# Stepwise changes to a minibinder against an SRPBCC family protein

The target was an SRPBCC family protein from Hyphomonadaceae.

Target sequence: MTQQAPLLLTRLTGTVARPIESVFDFVSDHENYQRWYPGVESVTALDDSPPGAIGKAYVEIIRMPGGRLQEIRIETVRSERPVLFVTEGDYAPLLPQMSFELAAAGPDETQITWTFRSRLASPIRRLMARLLFRPILKRQAVVAMANLTRCLEQAAG

Starting binder sequence: GPPIDELFAIFAQLDDDDDDDDDEDSPRDRRIMREALRVLEENDIELDDETRRRARELGFELPWD

Predicted starting complex, target first:
């Protein structure tokens, strides 16, 4: 039985002047997402599991094109400190999967690869995601990565 | 405006709960996709080669052909 790989939407790589464990602890605490991703109004934990725990769930409120607020349930599905953090969302038109892959570039320097994919299985729905969500996410990703870098480096203070 | 707002409104139809079907391809999904392609044509938005190829493989007519 052939499994279909998740559809790649965006991938950005950047470097931040912070140790890898600090970067991991910031991004794997998913409530921090509201501090740096444009359009996210809030991210609130739904349980008392520690940040980074597999299965930890959140509700995200995000402003969509046209101004509508969308509620999305997010769950941590992979967490391998300090190098990998993956979440998945239940937003049916997209079924997003977000990942952070981290590599130390020095004792106080971390390379971040930040990727969005879609878990959609339907070929027609995957095509729709390519037409709609890929352009939106590409526009947002540059701004979001700059904000994330700023947040991480300011916390060094 | 721009076509992304219009496309988003079209694709928001995918959240319609009248149909208990999964995310399988359906006549409804095909109809929504044709509507989206029409919006792209009306706004003179060209698709890249990979996207055009995938649409043709799925049986959609492309106005740019």
């Amino acid at each position: 039985m052939t499994q279909q790989a998740p559809l790649l939407l965006t991938r950005l790589t950047g470097t931040v002047a912070r140790p890898i464990e600090s970067v991991f602890d910031f991004v794997s605490d998913h409530e921090n997402y509201q501090r740096w991703y444009p359009g996210v109004e809030s991210v609130t934990a739904l349980d008392d599991s520690p940040p980074g725990a597999i299965g930890k769930a959140y509700v995200e409120i995000i402003r969509m094109p046209g101004g509508r607020l969308q509620e999305i349930r997010i769950e941590t599905v992979r967490s391998e400190r300090p190098v990998l953090f993956v979440t998945e969302g239940d937003y049916a038109p997209l079924l997003p999967q977000m990942s952070f892959e981290l590599a130390a570039a020095g004792p106080d320097e971390t390379q971040i690869t930040w990727t969005f994919r879609s878990r959609l299985a339907s070929p027609i729905r995957r095509l729709m995601a390519r037409l709609l969500f890929r352009p939106i996410l590409k526009r947002q990703a540059v701004v979001a990565m700059a904000n994330l870098t700023r947040c991480l480096e300011q916390a060094a203070g | 405006g721009p076509p992304i707002d219009e496309l988003f409104a079209i694709f928001a139809q995918l959240d319609d709960d009248d149909d208990d079907d999964d995310d399988e391809d359906s006549p409804r999904d095909r109809r929504i996709m044709r509507e989206a392609l029409r919006v792209l044509e009306e706004n003179d938005i060209e698709l890249d080669d990979e996207t055009r190829r995938r649409a043709r493989e799925l049986g959609f007519e492309l106005p740019w052909d």

All structures and binding effects described here were computed, not measured in a laboratory.

## Step 1: E24M, D29E, I32L, L58F

With E24M, D29E, I32L and L58F, the binder was predicted to bind far worse than the starting design, which remained the template. In the binder's second helix, Asp29 had formed a salt bridge with target Arg125 and Ile32 had rested on target Met128. Leu58, in the third helix, had covered target Pro123, Ile124 and Leu127. The variant could not be placed reliably, so its contacts offered no explanation.

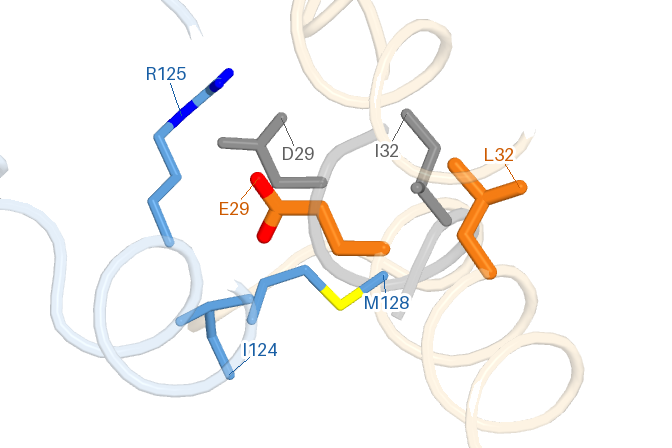
D29E and I32L near target Ile124, Arg125 and Met128, with old side chains gray, new ones orange and target residues blue. These views use one predicted model apiece and draw its polar contacts as dashes; the description keeps to bonds found in a majority of the models.

## Step 2: T51S, R54F

T51S and R54F, both in the third helix, left the modelled interaction about as strong as before. Phe54 lay against target Arg130, where binder Arg54 had brought a like charge, while the smaller Ser51 only grazed that arginine. Relief of repulsion may have been offset by lost packing, or neither mattered much. The template stayed.

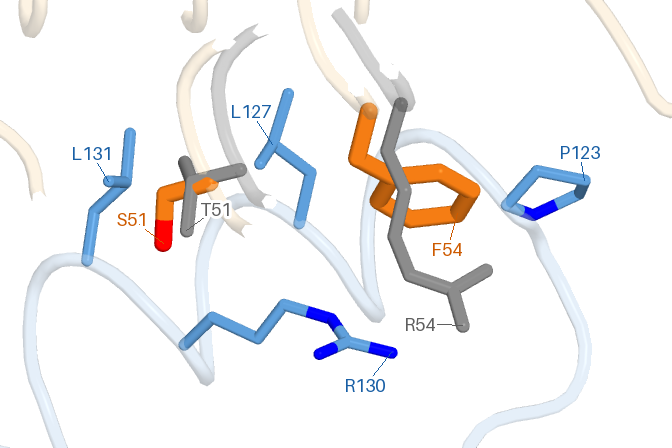
T51S and R54F beside target Leu127, Arg130 and Leu131.

## Step 3: D23S, L37F, T51F, F60H

Combining D23S, L37F, T51F and F60H made the modelled interaction far weaker, and the set was dropped. Binder Phe60, in the closing loop, had covered target Ile124 and Leu127, nonpolar side chains that histidine might suit less well. Bulky Phe51 could also have crowded target Arg130, but no dependable binding geometry emerged to test either idea.

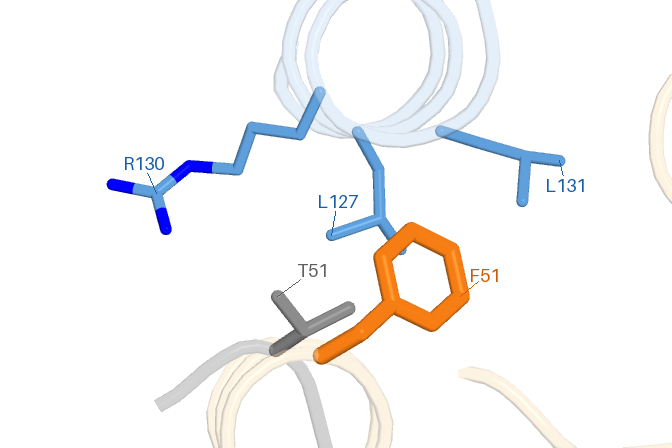
T51F near target Leu127, Arg130 and Leu131.

## Step 4: F8L, L14V, D22E, F60Y

The variant carrying F8L, L14V, D22E and F60Y was predicted to bind worse and was not kept. In the binder's first helix, Leu8 retained the phenylalanine's partners, target Met64, Pro65, Leu132 and Phe133. The shorter Val14 still reached target Met128 but lost Arg125, and Tyr60 only brushed target Ile124 and Leu127. Thinner cover of this helical face was a plausible cause.

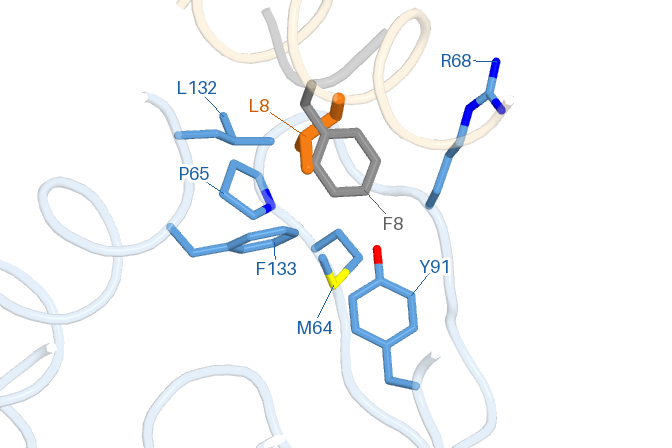
F8L among target Met64, Pro65, Leu132 and Phe133.

## Step 5: I4F, E24N

After I4F and E24N, predicted binding was essentially unchanged, as was the template. Near the start of the first helix, Phe4 kept target Ile136 and traded Pro65 for Pro135, apparently an even exchange of nonpolar surfaces. Asn24 gave up only a faint loop contact with target Ser122.

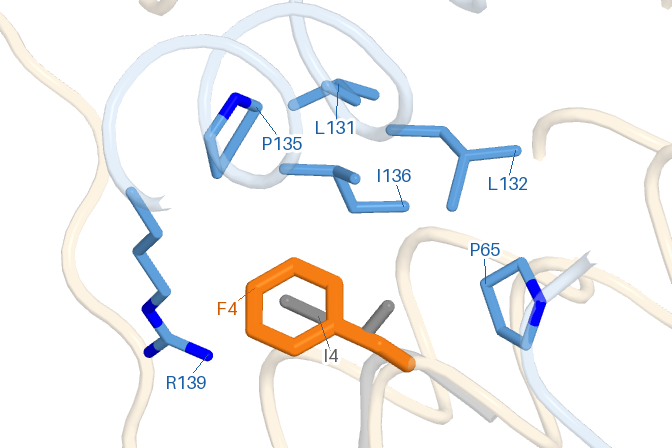
I4F with target Pro65, Pro135 and Ile136.

## Step 6: L7E, L37F, L40V, A55V

L7E, L37F, L40V and A55V together weakened the modelled interaction greatly and were discarded. Glu7 gained a salt bridge to target Arg139, Phe37 and Val40 lay against target Leu131, and Val55 reached target Leu127. Meanwhile, binder Phe11 lost target Met128 and binder Phe60 lost Leu127. The new contacts may have come at the expense of the existing fit.

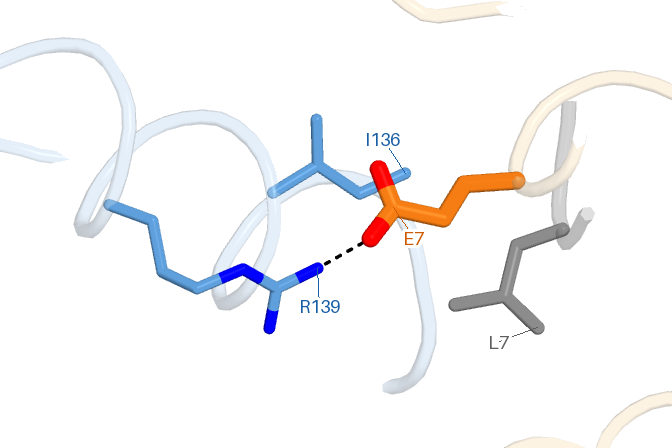
L7E near target Ile136 and Arg139, with the old binder superimposed on the new pose.

## Step 7: D5V, A36F

With D5V and A36F, the binder was predicted to bind better, and it became the template. Ala36, in the second helix, had made no lasting contact, whereas Phe36 spanned target Met128, Leu131 and Leu132. Val5 settled against target Gly66, which the aspartate had only skimmed. Binder Phe11 also gained target Pro93, Leu94 and Ala129, though binder Met33 and Leu40 lost Leu131. Burying more nonpolar surface probably helped, but the two changes were not tested separately.

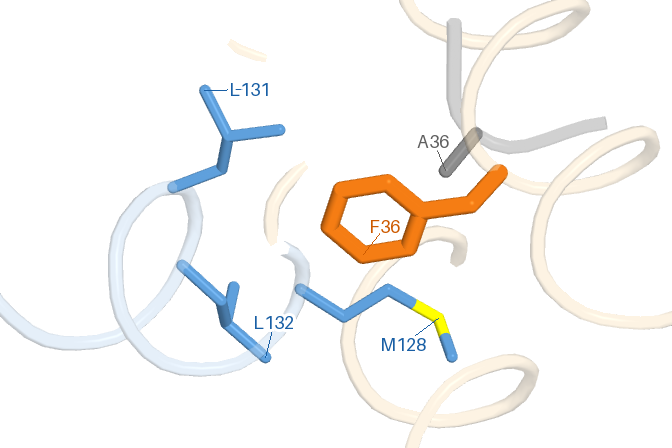
A36F beside target Met128, Leu131 and Leu132.

## Step 8: V5I, L14R, D22E, D48N

The modelled interaction became much weaker with V5I, L14R, D22E and D48N, so the step 7 template stood. Arg14 replaced a leucine lying against target Pro93, Arg125 and Met128, and put a positive charge near Arg125. Neutral Asn48 lost the salt bridge that binder Asp48 had made with target Arg130. Both changes likely suited these arginines poorly, and Ile5 also sat more loosely at target Gly66.

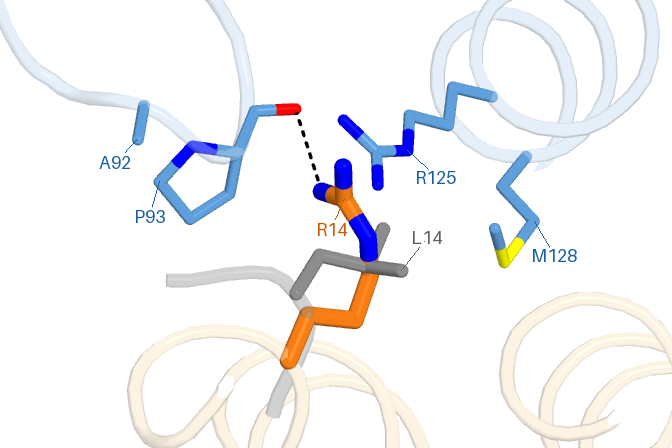
L14R near target Pro93, Arg125 and Met128.

## Step 9: F8V, R54L

F8V with R54L was predicted to bind about as well as the template and was not adopted. Val8 kept target Pro65 and Leu132 but fell short of Met64 and Phe133. Leu54 preserved the contact with target Leu127 without placing a like charge near Arg130. Either the effects cancelled or both positions were tolerant.

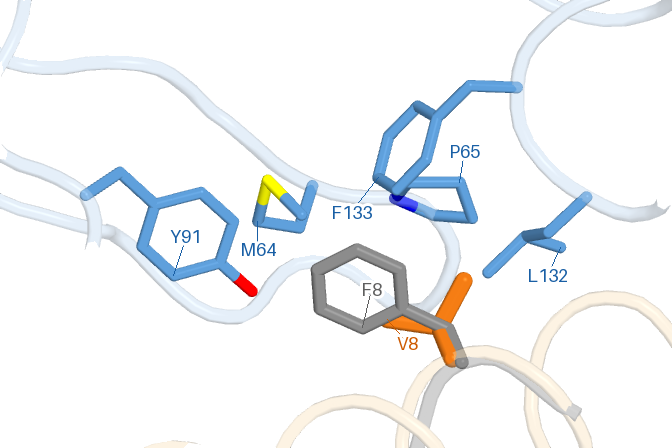
F8V with target Met64, Pro65, Leu132 and Phe133.

## Step 10: A12Q, D20A, D23E, D25P

A12Q, D20A, D23E and D25P strengthened the modelled interaction, giving a new template. From the first helix, Gln12 reached target Arg68 and hydrogen-bonded to target Tyr91, which alanine's side chain could not do. In the binder's acidic loop, Glu23 met target Ala121, and Pro25 added target Pro123 to the existing Ile124 contact. Binder Asp21 now lay against target Leu120 and Ala121 and bonded to the latter's backbone. Proline may have steadied the loop, although no single change could be credited.

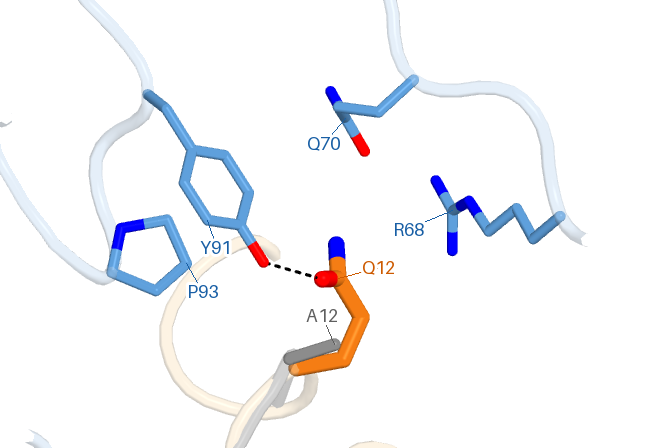
A12Q beside target Arg68, Gln70, Tyr91 and Pro93.

## Step 11: L7E, D22E, L58H, F60G

Adding L7E, D22E, L58H and F60G gave a design predicted to bind far worse, and it was set aside. Binder Leu58 and Phe60 had both covered target Ile124, with Leu58 also on Pro123, and binder Asp22 had shared a backbone hydrogen bond with target Ser122. Histidine and glycine may have stripped away that nonpolar cover, but the variant's placement was too uncertain to tell.

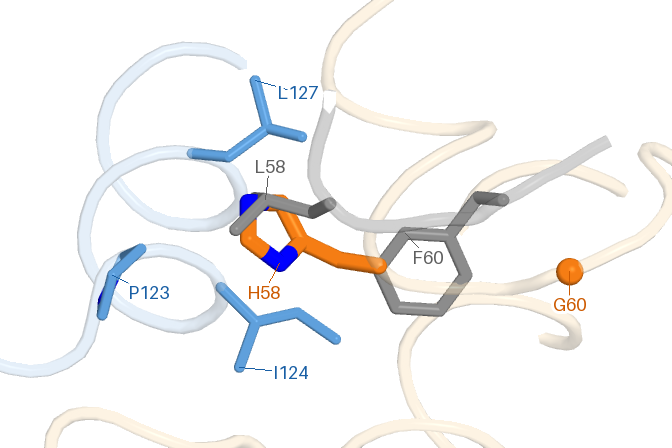
L58H and F60G near target Pro123, Ile124 and Leu127.

## Step 12: A9E, R30Y

A9E and R30Y made no clear difference to predicted binding, and the step 10 template was retained. Binder position 9 stayed out of contact. In the second helix, Tyr30 leaned on target Ile124 as the arginine had, suggesting that a ring could stand in for arginine's carbon chain.

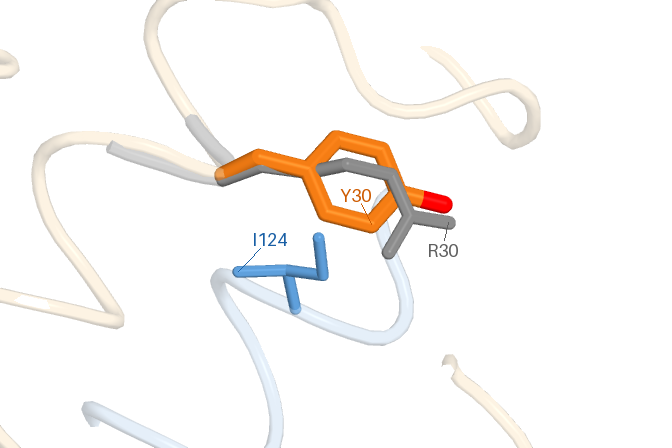
R30Y next to target Ile124.

## Step 13: V5R, D21G

With V5R and D21G the modelled interaction got weaker, and neither was carried forward. Arg5 still met target Gly66. Binder Asp21 had nestled against target Leu95, Leu120 and Ala121, hydrogen-bonding to the backbone of Ala121 and Ser122, but Gly21 hardly reached Ala121. Losing this anchor and loosening the loop seemed the likelier cause, though V5R could have contributed.

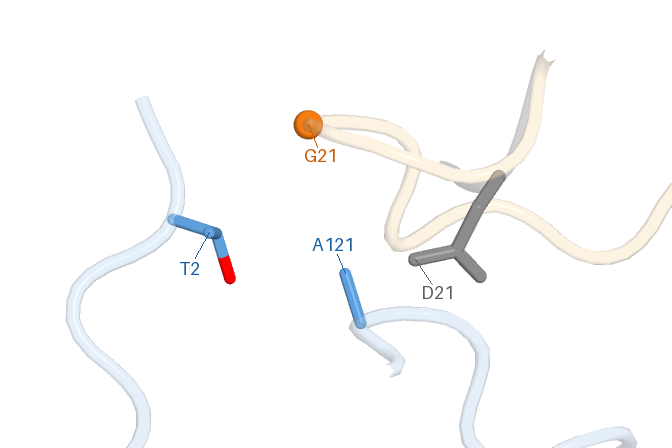
D21G near target Thr2 and Ala121, with the old binder superimposed on the new pose.

## Step 14: F36L, L47M, L58I, F60V

The combination of F36L, L47M, L58I and F60V was predicted to bind much worse and was left behind. Leu36 held only target Met128, giving up Leu131 and Leu132, while Met47, Ile58 and Val60 kept their predecessors' partners. The binder also lost its backbone bond to target Ser122 and the salt bridge from its Asp48 to target Arg130. Every replacement was hydrophobic, so side-chain size and shape appeared to matter too.

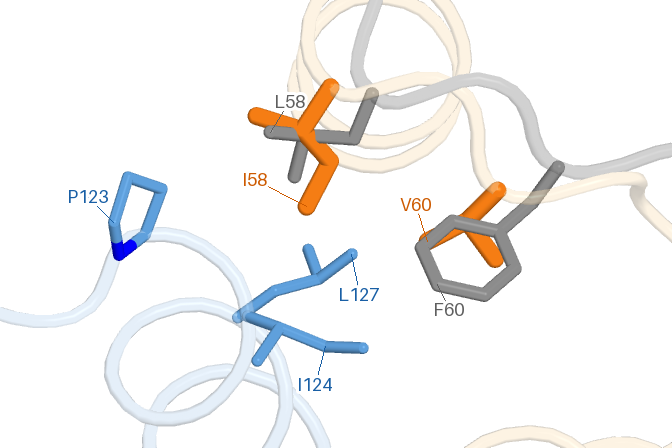
L58I and F60V against target Pro123, Ile124 and Leu127.

## Step 15: F11Q, R30E, T51E, F60I

F11Q, R30E, T51E and F60I left the modelled interaction far weaker, and the template stood. Binder Phe11 had sat among target Pro93, Met128, Ala129, Leu132 and Phe133, and polar Gln11 lost Pro93 and Ala129. Glu30 and Ile60 drew away from target Ile124, and Glu51 lacked threonine's hydrogen bond to target Arg130. The whole binder shifted, perhaps because two nonpolar anchors loosened at once.

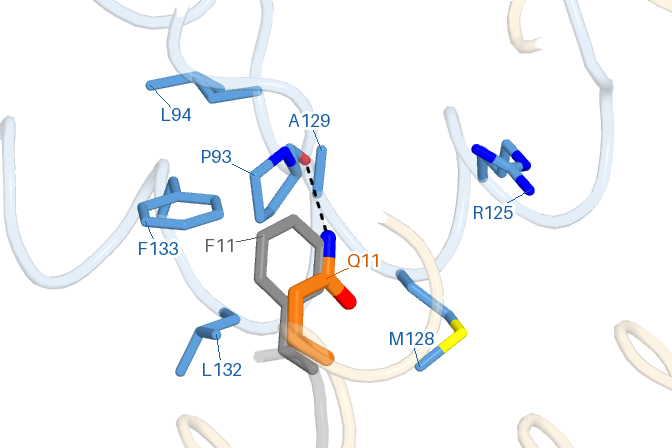
F11Q among target Pro93, Met128, Ala129, Leu132 and Phe133.

## Step 16: V5R, F8Y, D15H, E50K

Carrying V5R, F8Y, D15H and E50K, the binder was predicted to bind worse, so these were dropped. Tyr8 gained a hydrogen bond to target Tyr91 but lost Leu132, while Arg5 and His15 kept the old contacts with target Gly66 and Pro93. In the third helix, Lys50 turned a salt bridge with target Arg130 into a pairing of like charges, which probably contributed to the decline.

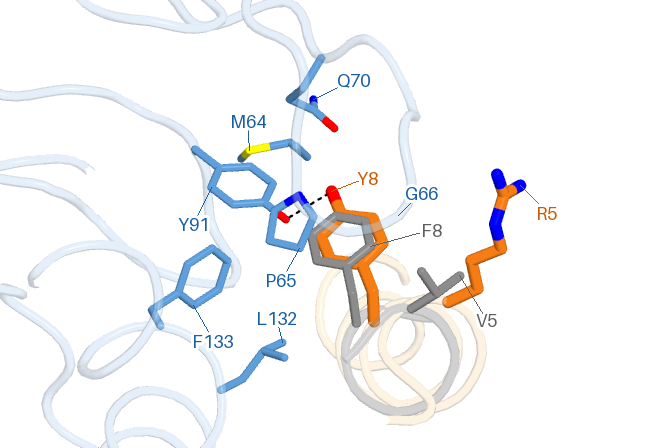
F8Y and V5R near target Met64, Pro65, Gly66, Tyr91 and Phe133.

## Step 17: L14K, E23F, I32A, L58D

L14K, E23F, I32A and L58D weakened the modelled interaction sharply and were not retained. Lys14 lost target Met128 and lay beside positively charged Arg125. Asp58 left target Ile124 and scarcely met Pro123. Phe23 and Ala32 kept their respective partners, target Ala121 and Met128. Putting charges where leucines had covered nonpolar surface was the likeliest problem.

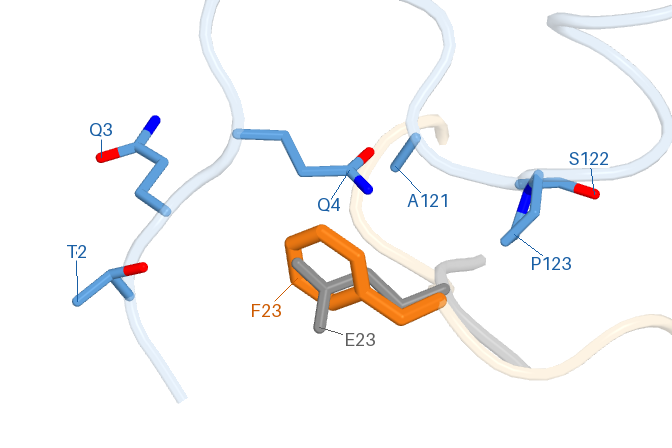
E23F near target Gln4, Ala121, Ser122 and Pro123.

## Step 18: I4T, D22S, E46P, L62V

With I4T, D22S, E46P and L62V, the design was predicted to bind better and became the template. Thr4 kept target Ile136 and restored contact with Pro65. Ser22 preserved the backbone hydrogen bond to target Ser122, while loop residues Pro46 and Val62 made no lasting target contact. These small differences did not readily explain the gain, though proline may have stiffened the binder.

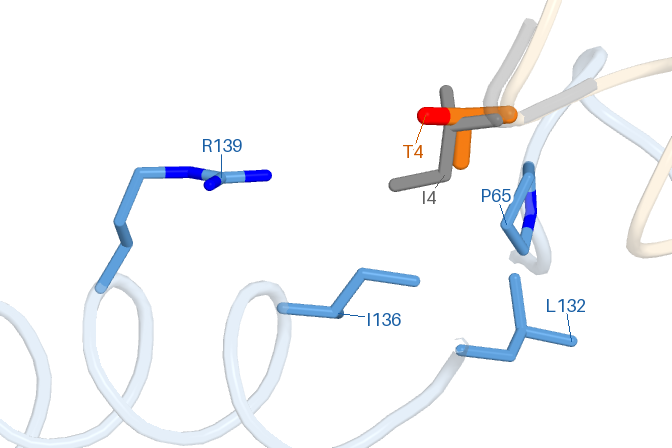
I4T with target Pro65, Leu132, Ile136 and Arg139.

## The final design

The step 18 design was the best overall, carrying the changes from steps 7, 10 and 18. It was predicted to bind far better than the starting design, with a confidently modelled interface.

Final binder sequence: GPPTVELFAIFQQLDDDDDADSEEPSPRDRRIMREFLRVLEENDIPLDDETRRRARELGFEVPWD

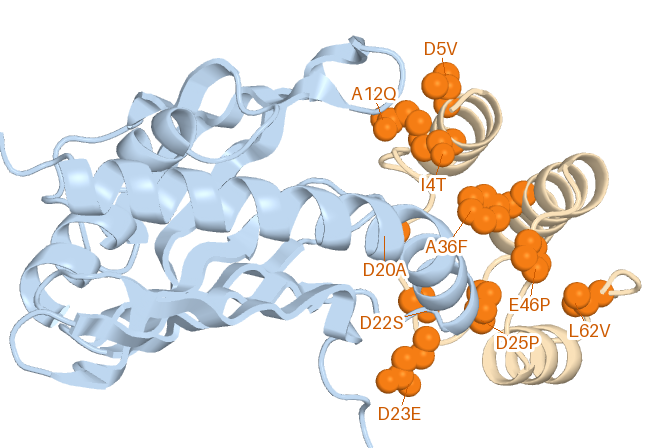
The final complex, with the target pale blue, the binder pale orange and side chains that differ from the start as orange spheres.

## What this target wants from a binder

The predictions favored broad nonpolar cover of the target helix from Pro123 to Phe133. Binder Phe11, Leu14 and Phe36 supplied it around target Met128, and binder Pro25, Met33, Leu58 and Phe60 around target Ile124. Binder Phe8 bridged to target Met64 and Pro65, although valine was tolerated there alongside R54L. Binder positions 4, 30 and 54 also accepted varied side chains.

At the edges, the predictions favored hydrogen-bonding and acidic groups: binder Gln12 at target Tyr91, and binder Asp21 and the backbone of residue 22 at target Ala121 and Ser122. Binder Asp19 and Asp29 paired with target Arg125, and binder Asp48 and Glu50 with target Arg130.

Designs were predicted to bind worse when they put positive charge at binder position 14 or 50, removed the Asp21 side chain, or replaced Phe11, Phe36, Leu58 or Phe60, even with other hydrophobic residues in the last three cases. Those changes always came with others, so they marked things to avoid without establishing individual causes.